The target, a ricin B lectin domain-containing protein from Didymosphaeriaceae (possibly just one domain): MVLASLDQMTDSVFQKVTKTATASDDSTAYTPPEIDEKVEQQTSSVPQPDKTFILRDKKSGQLLTLLDGVVRLNPAGTLGSAYHWTCHERHGWLGFKNIAAGTFLSHDRGGVLQAMVPHHEGWEFFCVRMMPDGGYVLLMTHCGKLWPVQMKQEDGLQKLCKADAPVKDGLVWEFVEV

The starting minibinder: MKEKDKEIKKILKEIIKKLKEDDDEFEGGSAGDYNLYEYEGKVFIKDKNRIFLLVNGQAKYISVKELKELLK

This is the structural model for those sequences.
Amino acid sequence: MVLASLDQMTDSVFQKVTKTATASDDSTAYTPPEIDEKVEQQTSSVPQPDKTFILRDKKSGQLLTLLDGVVRLNPAGTLGSAYHWTCHERHGWLGFKNIAAGTFLSHDRGGVLQAMVPHHEGWEFFCVRMMPDGGYVLLMTHCGKLWPVQMKQEDGLQKLCKADAPVKDGLVWEFVEV
Amino acid sequence: MKEKDKEIKKILKEIIKKLKEDDDEFEGGSAGDYNLYEYEGKVFIKDKNRIFLLVNGQAKYISVKELKELLK
Repeated sequence: MVLASLDQMTDSVFQKVTKTATASDDSTAYTPPEIDEKVEQQTSSVPQPDKTFILRDKKSGQLLTLLDGVVRLNPAGTLGSAYHWTCHERHGWLGFKNIAAGTFLSHDRGGVLQAMVPHHEGWEFFCVRMMPDGGYVLLMTHCGKLWPVQMKQEDGLQKLCKADAPVKDGLVWEFVEV
Repeated sequence: MKEKDKEIKKILKEIIKKLKEDDDEFEGGSAGDYNLYEYEGKVFIKDKNRIFLLVNGQAKYISVKELKELLK
């Protein structure tokens, strides 16, 4: 628990402190503020195994969601959508298991995201890269390489998929612990 | 996989020769392919000018000095 100093308070506080040498610090009722409140995990964005997250696209505010068998971005509160993902770790790689479906975030042979299998193996291996301005780019494994996840248009539809692009062009995710 | 490990170690040593000494650990991704190398239970991720180590699900930059130490 880290305690903050109060020395920067105004004189009203300073006066109280200086007048008493007394004092006695009255140790009784006073404990320095615990800052702890809860660690700010509502603002934390570090994915951790064995915790459940909402994955929120930083730019749009939309959530990684499994809806009607399809992995997509959706606004919060869409009926029938499943957007809670439990983080797992295997051999250093993260995995994200959809709580409602019991299946892991993955990709198909072409690198399009899906959530079809209950195991955490190569097509379900992800890692993250922290971005300087906050958030994380999600990186997926494919064919012995590592690719950022991006939204791209295919056949008139927008899809989440691997991108042959620099990490900075990937979607930036916030991991909101629930 | 003793022979596989020797080949990967050789590849990683060649990568060291090409890395720049003046690295910034927050200078992030670059254009180009990201290649994966597994050596002694660790996963190394190479982009064009940098190498990262997979640690607890994060691709963390490592310096040339750290990489040399890991390959000893």

The site is mostly strands. Binder L36, V43, I45 and L54 cover a largely hydrophobic patch around target W93, C127 and L146, while binder G57 and A59 make backbone hydrogen bonds to target V128. All structures and outcomes here come from computation, not experiment.

Each mutant is compared with the parent, the best design so far. Mutated positions are the binder's, and the residues they contact are the target's.

## Mutant 1

L36 contacts W93 and G144 through L146, and G57 bonds to the backbones of G92 and V128. Do L to I at position 36 and G to H at position 57 damage the interface?

Yes, predicted binding suffers greatly, and no reliable pose emerges. Two interface positions change together, so neither can be singled out.

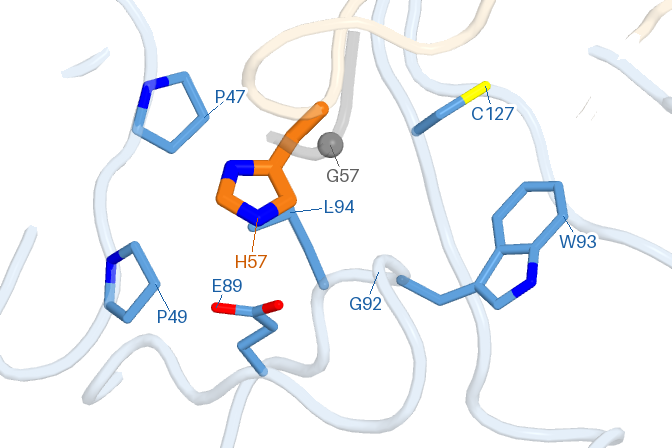
G to H at position 57 near target E89, G92 and W93, with the old side chain gray, the new orange and the target blue. Each close-up shows one of several predicted models, with close polar atoms joined by dashes; the discussion ignores those that don't recur across predictions.

## Mutant 2

S30 grazes P166, D47 has no lasting contact, and A59 bonds to V128's backbone. How does a mutant with S to D at position 30, D to E at position 47 and A to V at position 59 compare with the parent?

It is predicted to bind better, and becomes the parent. D30 still grazes P166, E47 forms a salt bridge with R129, and V59 adds packing against R129. Glutamate's longer reach and valine's extra bulk may both help.

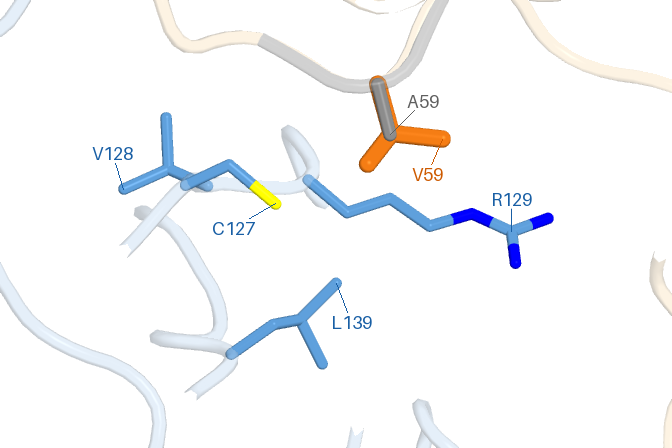
A to V at position 59, with target V128 and R129.

## Mutant 3

Should we worry about E to W at position 47, L to S at position 54 and G to A at position 57? E47 pairs with R129, L54 rests on G92, W93 and C127, and G57 makes its backbone bonds.

Yes, binding is predicted to worsen sharply, with no dependable pose. Losing both a salt bridge and hydrophobic cover is a plausible cause.

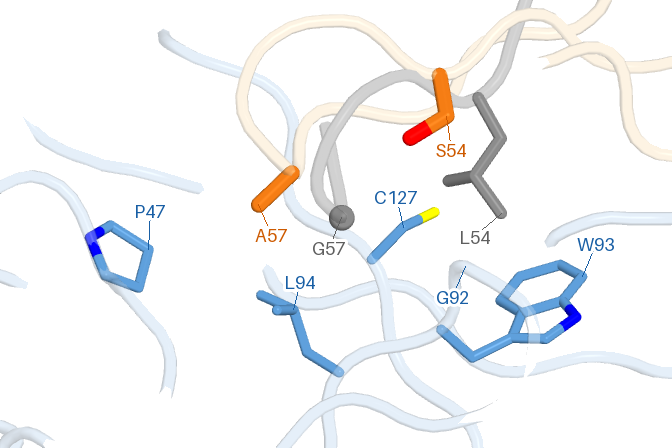
L to S at position 54 and G to A at position 57, near target W93 and C127.

## Mutant 4

E21 sits off the interface, while L54 and G57 meet at G92. Do E to K at position 21, L to F at position 54 and G to P at position 57 weaken the binder?

Yes, it is predicted to be far weaker and cannot be placed reliably. Phenylalanine may crowd the patch, and proline may distort the loop.

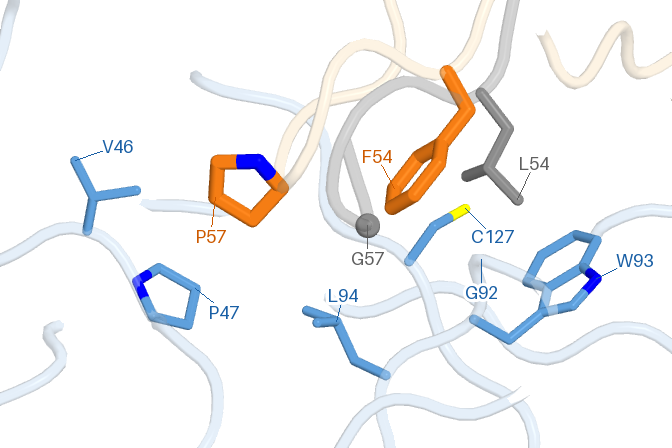
L to F at position 54 and G to P at position 57, near target G92 and W93.

## Mutant 5

L36 lies against W93 and L146, and G57 bonds to G92 and V128. Do L to D at position 36 and G to Q at position 57 harm the interface?

Yes, modelled binding falls steeply, leaving no credible pose. A charge probably suits this hydrophobic patch poorly, though glutamine could share the blame.

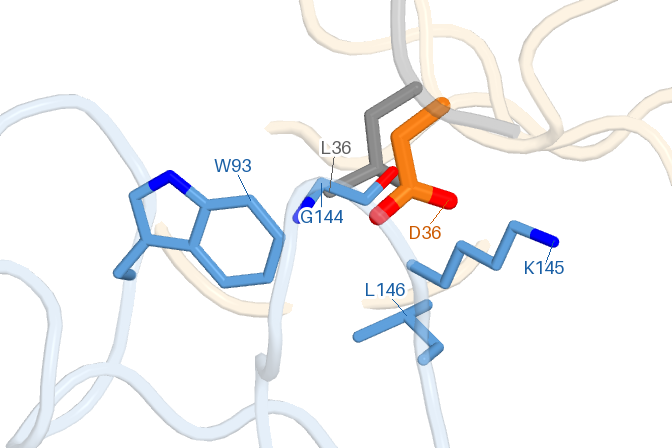
L to D at position 36 on the parent's pose, with target W93 and L146.

## Mutant 6

F52 only brushes R129, and G57 holds G92 and V128. Is a mutant with F to Y at position 52 and G to H at position 57 better or worse?

Worse; predicted binding drops. Y52 packs against R129, and H57 reaches P49, L94 and E89, hydrogen bonding to the last. However, G92 loses both its backbone bond to position 57 and its packing with binder L54, which may outweigh the gains.

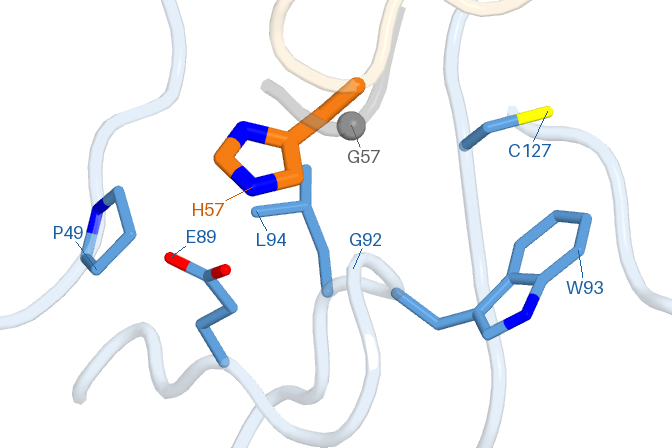
G to H at position 57, with target P49, E89 and L94.

## Mutant 7

Might I to E at position 11, G to P at position 57 and V to P at position 59 wreck binding? I11 is off the interface, while G57 and V59 both bond to V128.

Yes, a large loss is predicted, with no settled pose. Proline lacks a backbone NH, so it likely disrupts pairing with V128. E11 might also unsettle the binder's helix.

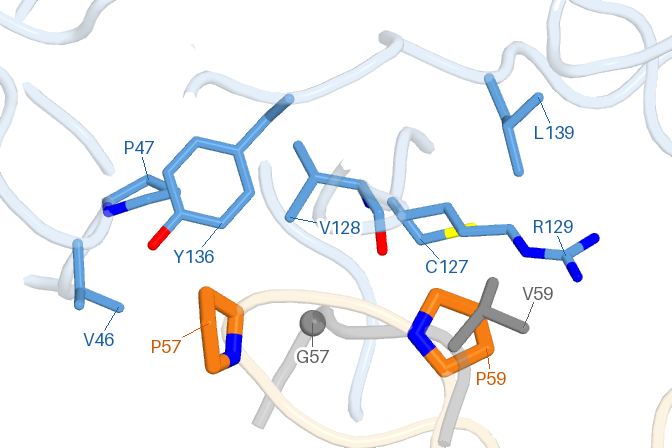
Proline replacing G57 and V59 on the parent's pose, near target V128 and R129.

## Mutant 8

A31 touches P166, L54 covers W93 and C127, and Q58 leans on V128. Do A to F at position 31, L to F at position 54 and Q to E at position 58 weaken binding?

Yes, by a wide predicted margin, and the pose is uncertain. F54 also appears in mutant 4, hinting at limited room, but is never tested alone.

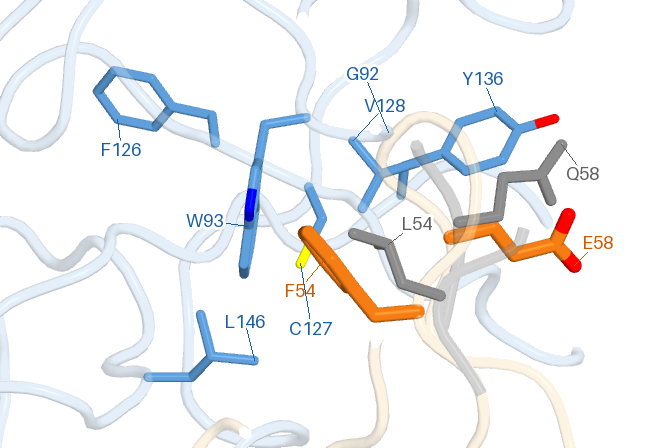
L to F at position 54 and Q to E at position 58 on the parent's pose, near target W93 and V128.

## Mutant 9

D33 forms a salt bridge with K145, F52 brushes R129, and G57 bonds to G92 and V128. Do D to E at position 33, F to Y at position 52 and G to H at position 57 damage the interface?

No, they likely benefit predicted binding, and this becomes the parent. The pose shifts. E33 keeps the salt bridge despite nearing like-charged D164, Y52 packs against R129, and H57 touches P49, E89, G92, W93 and L94. Binder D30 gains K168, while binder E47 and L54 lose R129 and G92 respectively.

Only E33 separates this from mutant 6, so it makes the difference in this combination. Its extra length may let the binder settle differently while holding K145.

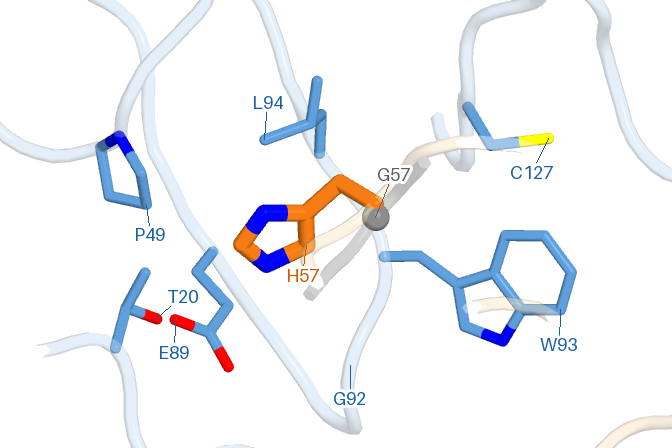
G to H at position 57, with the old binder on the new pose, near target E89, W93 and L94.

## Mutant 10

E38 and G41 have no lasting contacts, while H57 nestles between P49, E89 and L94. Do E to L at position 38, G to W at position 41 and H to I at position 57 improve or worsen binding?

Predicted binding is much worse, without a trustworthy pose. Isoleucine may fit histidine's partly polar niche badly, or W41 may strain a binder loop.

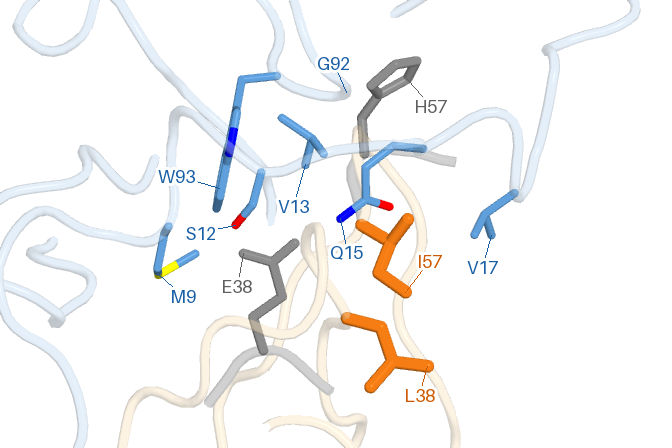
E to L at position 38 and H to I at position 57 on the parent's pose, with target V13, G92 and W93.

## Mutant 11

Are E to G at position 33, Y to R at position 37 and H to Y at position 57 cause for concern? E33 pairs with K145, Y37 is off the interface, and H57 occupies its niche by E89.

Yes, predicted binding deteriorates badly and no clear pose remains. Glycine cannot form the salt bridge, and tyrosine may be too large for the niche.

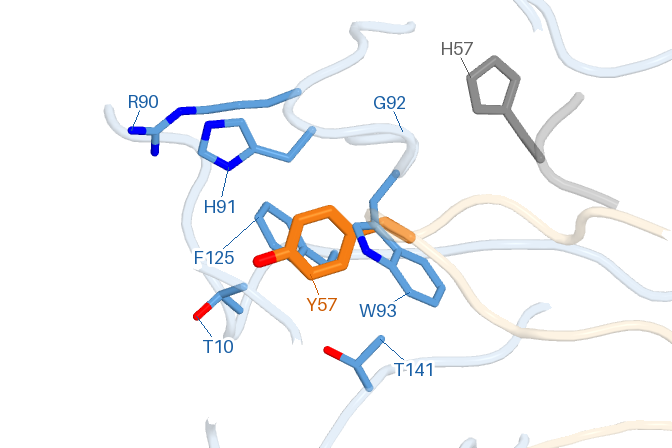
H to Y at position 57 on the parent's pose, near target G92 and W93.

## Mutant 12

K13 makes no lasting contact, and L36 lies along G144 through L146. Do K to L at position 13 and L to I at position 36 weaken the binder?

No, predicted binding is about unchanged, and the parent stays. L13 remains off the target. In a shifted pose, I36 keeps leucine's contacts and adds T141, so a similar hydrophobic side chain seems acceptable here.

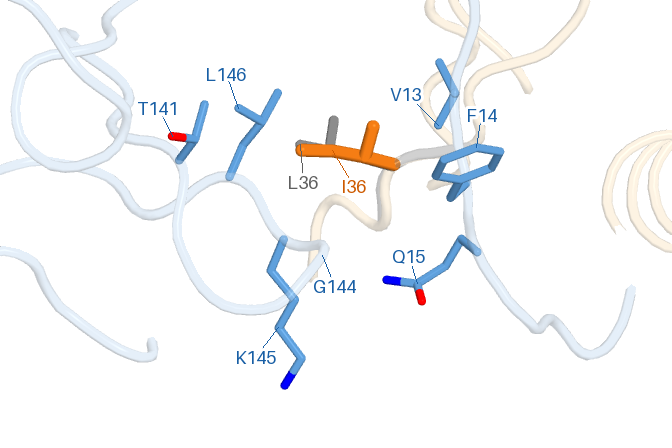
L to I at position 36, with the old binder on the new pose, near target T141 and L146.

## Mutant 13

Do K to E at position 18 and L to I at position 36 hurt the interface? K18 has no steady partner on the target, and L36 packs along G144 through L146, bonding to G144's backbone.

No, predicted binding improves, making this the parent. I36 retains those contacts and E18 gains none, so contacts do not explain the gain. Comparison with mutant 12 suggests an indirect role for E18. The design carries both mutations from mutant 1, showing how much context matters.

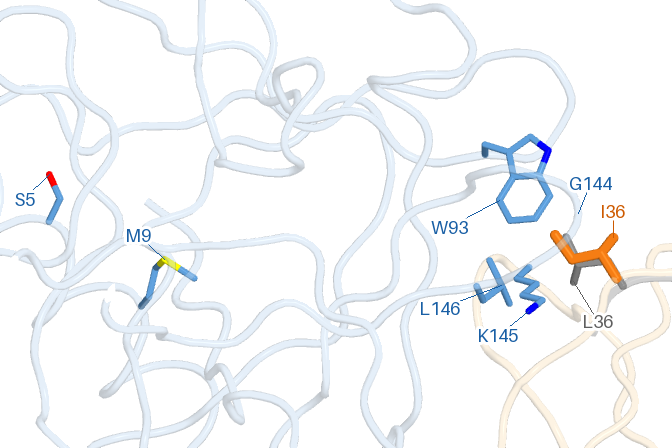
L to I at position 36, with target G144, K145 and L146.

## Mutant 14

D30 now forms a salt bridge with R129 and backbone bonds with V167 and K168. Y52 touches R129, and H57 hydrogen bonds to E89 and V128. Are D to S at position 30, Y to F at position 52 and H to P at position 57 a step up or down?

Far down, by prediction, with no convincing pose. Serine gives up the charge and proline cannot donate hydrogen bonds, so several losses probably combine.

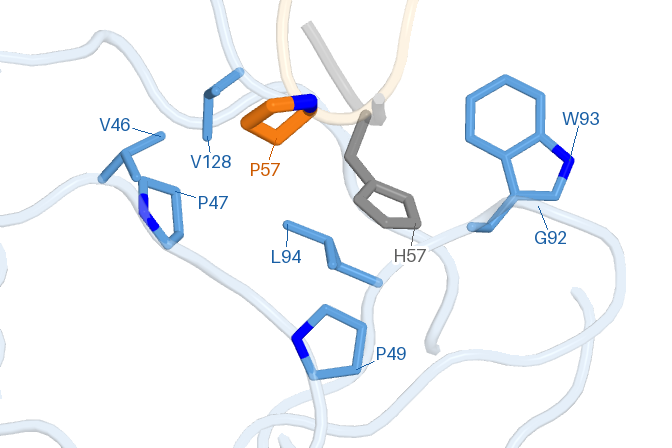
H to P at position 57 on the parent's pose, near target P49, L94 and V128.

## Mutant 15

Neither K13 nor E27 steadily touches the target. Should K to L at position 13 and E to D at position 27 worry us?

No, they seem to leave predicted binding alone, probably because neither new residue engages the target. The parent stays.

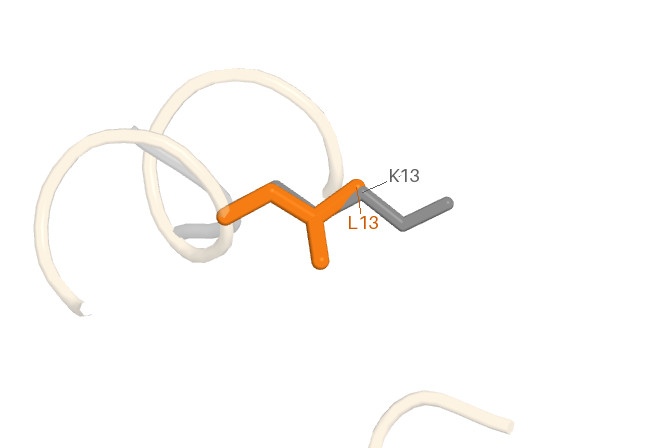
K to L at position 13, with no target residue close enough to draw.

## Mutant 16

I8 is off the interface, and N35 skims G144 and K145. Do I to V at position 8 and N to K at position 35 weaken binding?

No, modelled binding is about the same, so the parent stays. V8 makes no contact, K35 skims the same residues, and binder E33 adds packing against K145. Position 35 seems too peripheral for its new charge to matter.

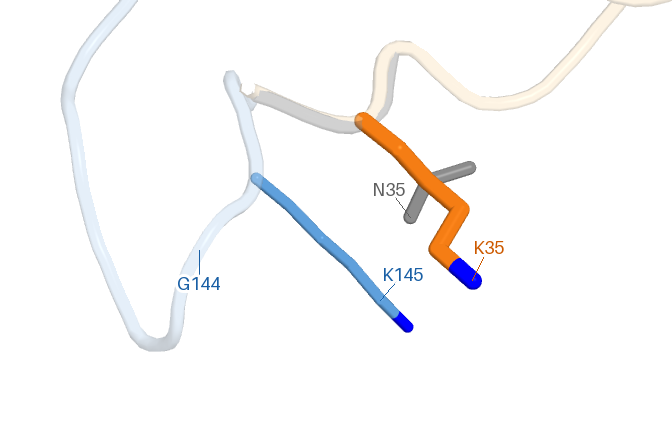
N to K at position 35, with target G144 and K145.

## Mutant 17

Do F to Y at position 26, I to P at position 36 and Q to P at position 58 damage the interface? F26 rests on P132, I36 bonds to G144, and Q58 touches V128.

Yes, predicted binding suffers severely, and the pose is unresolved. The prolines probably disrupt two binder strands that meet the target.

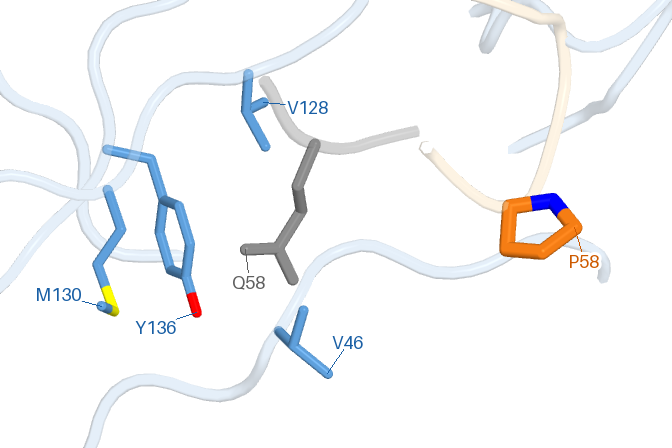
Q to P at position 58 on the parent's pose, near target V128 and M130.

## Mutant 18

K13 and L67 sit in helices without lasting target contacts. With K to L at position 13 and L to F at position 67, does the mutant hold the target more tightly or more loosely than the parent does?

Neither; predicted binding is about the same, and the parent stays. Both new side chains remain off the interface, which likely explains it.

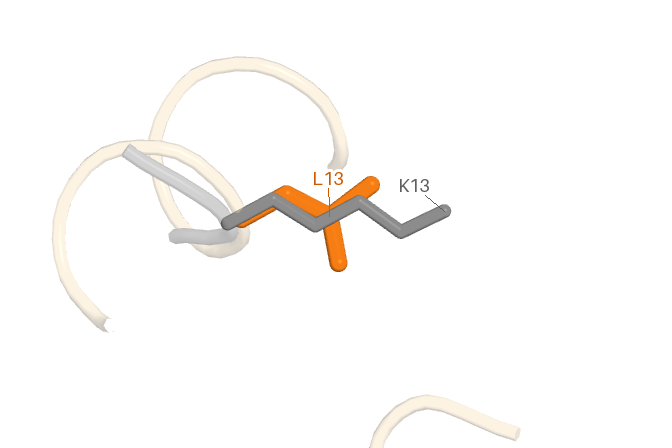
K to L at position 13, with no target residue within drawing range.

## What the target favors

The best design is mutant 13, which accumulates the mutations of mutants 2, 9 and 13 and is predicted to bind far better than the start: MKEKDKEIKKILKEIIKELKEDDDEFEGGDAGEYNIYEYEGKVFIKEKNRIYLLVNHQVKYISVKELKELLK

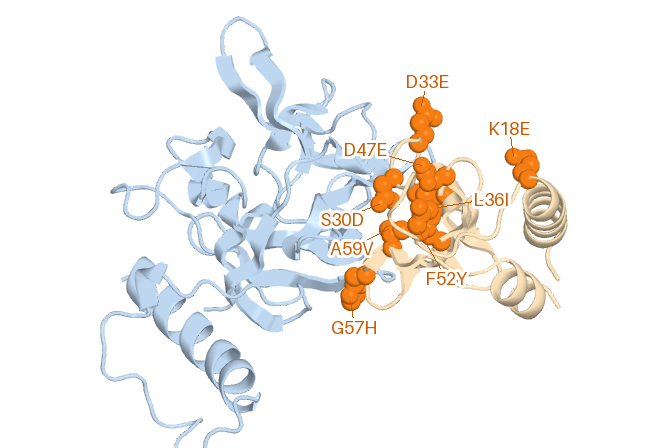
The final complex, with the target pale blue, the binder pale orange and changed side chains as orange spheres.

The predictions favor intact backbone pairing, from binder positions 57 and 59 to target V128 and from positions 34 and 36 to target L146 and G144. Medium-sized hydrophobic side chains at binder positions 36, 43, 45 and 54 cover the patch around target W93 and L146, helped by binder Y34.

Around that patch, the favored design answers positive charges with acids. Binder E25 and D30 pair with target R129, against which binder Y52 and V59 also pack, and binder E33 pairs with target K145. Histidine at position 57 fits beside target E89, but appears in improved designs only alongside E33.

The predictions argue against proline at positions 36 and 57 through 59, a charge at 36, and a small polar or bulky aromatic residue at 54. Those warnings remain inferences, since each mutation arrives with others.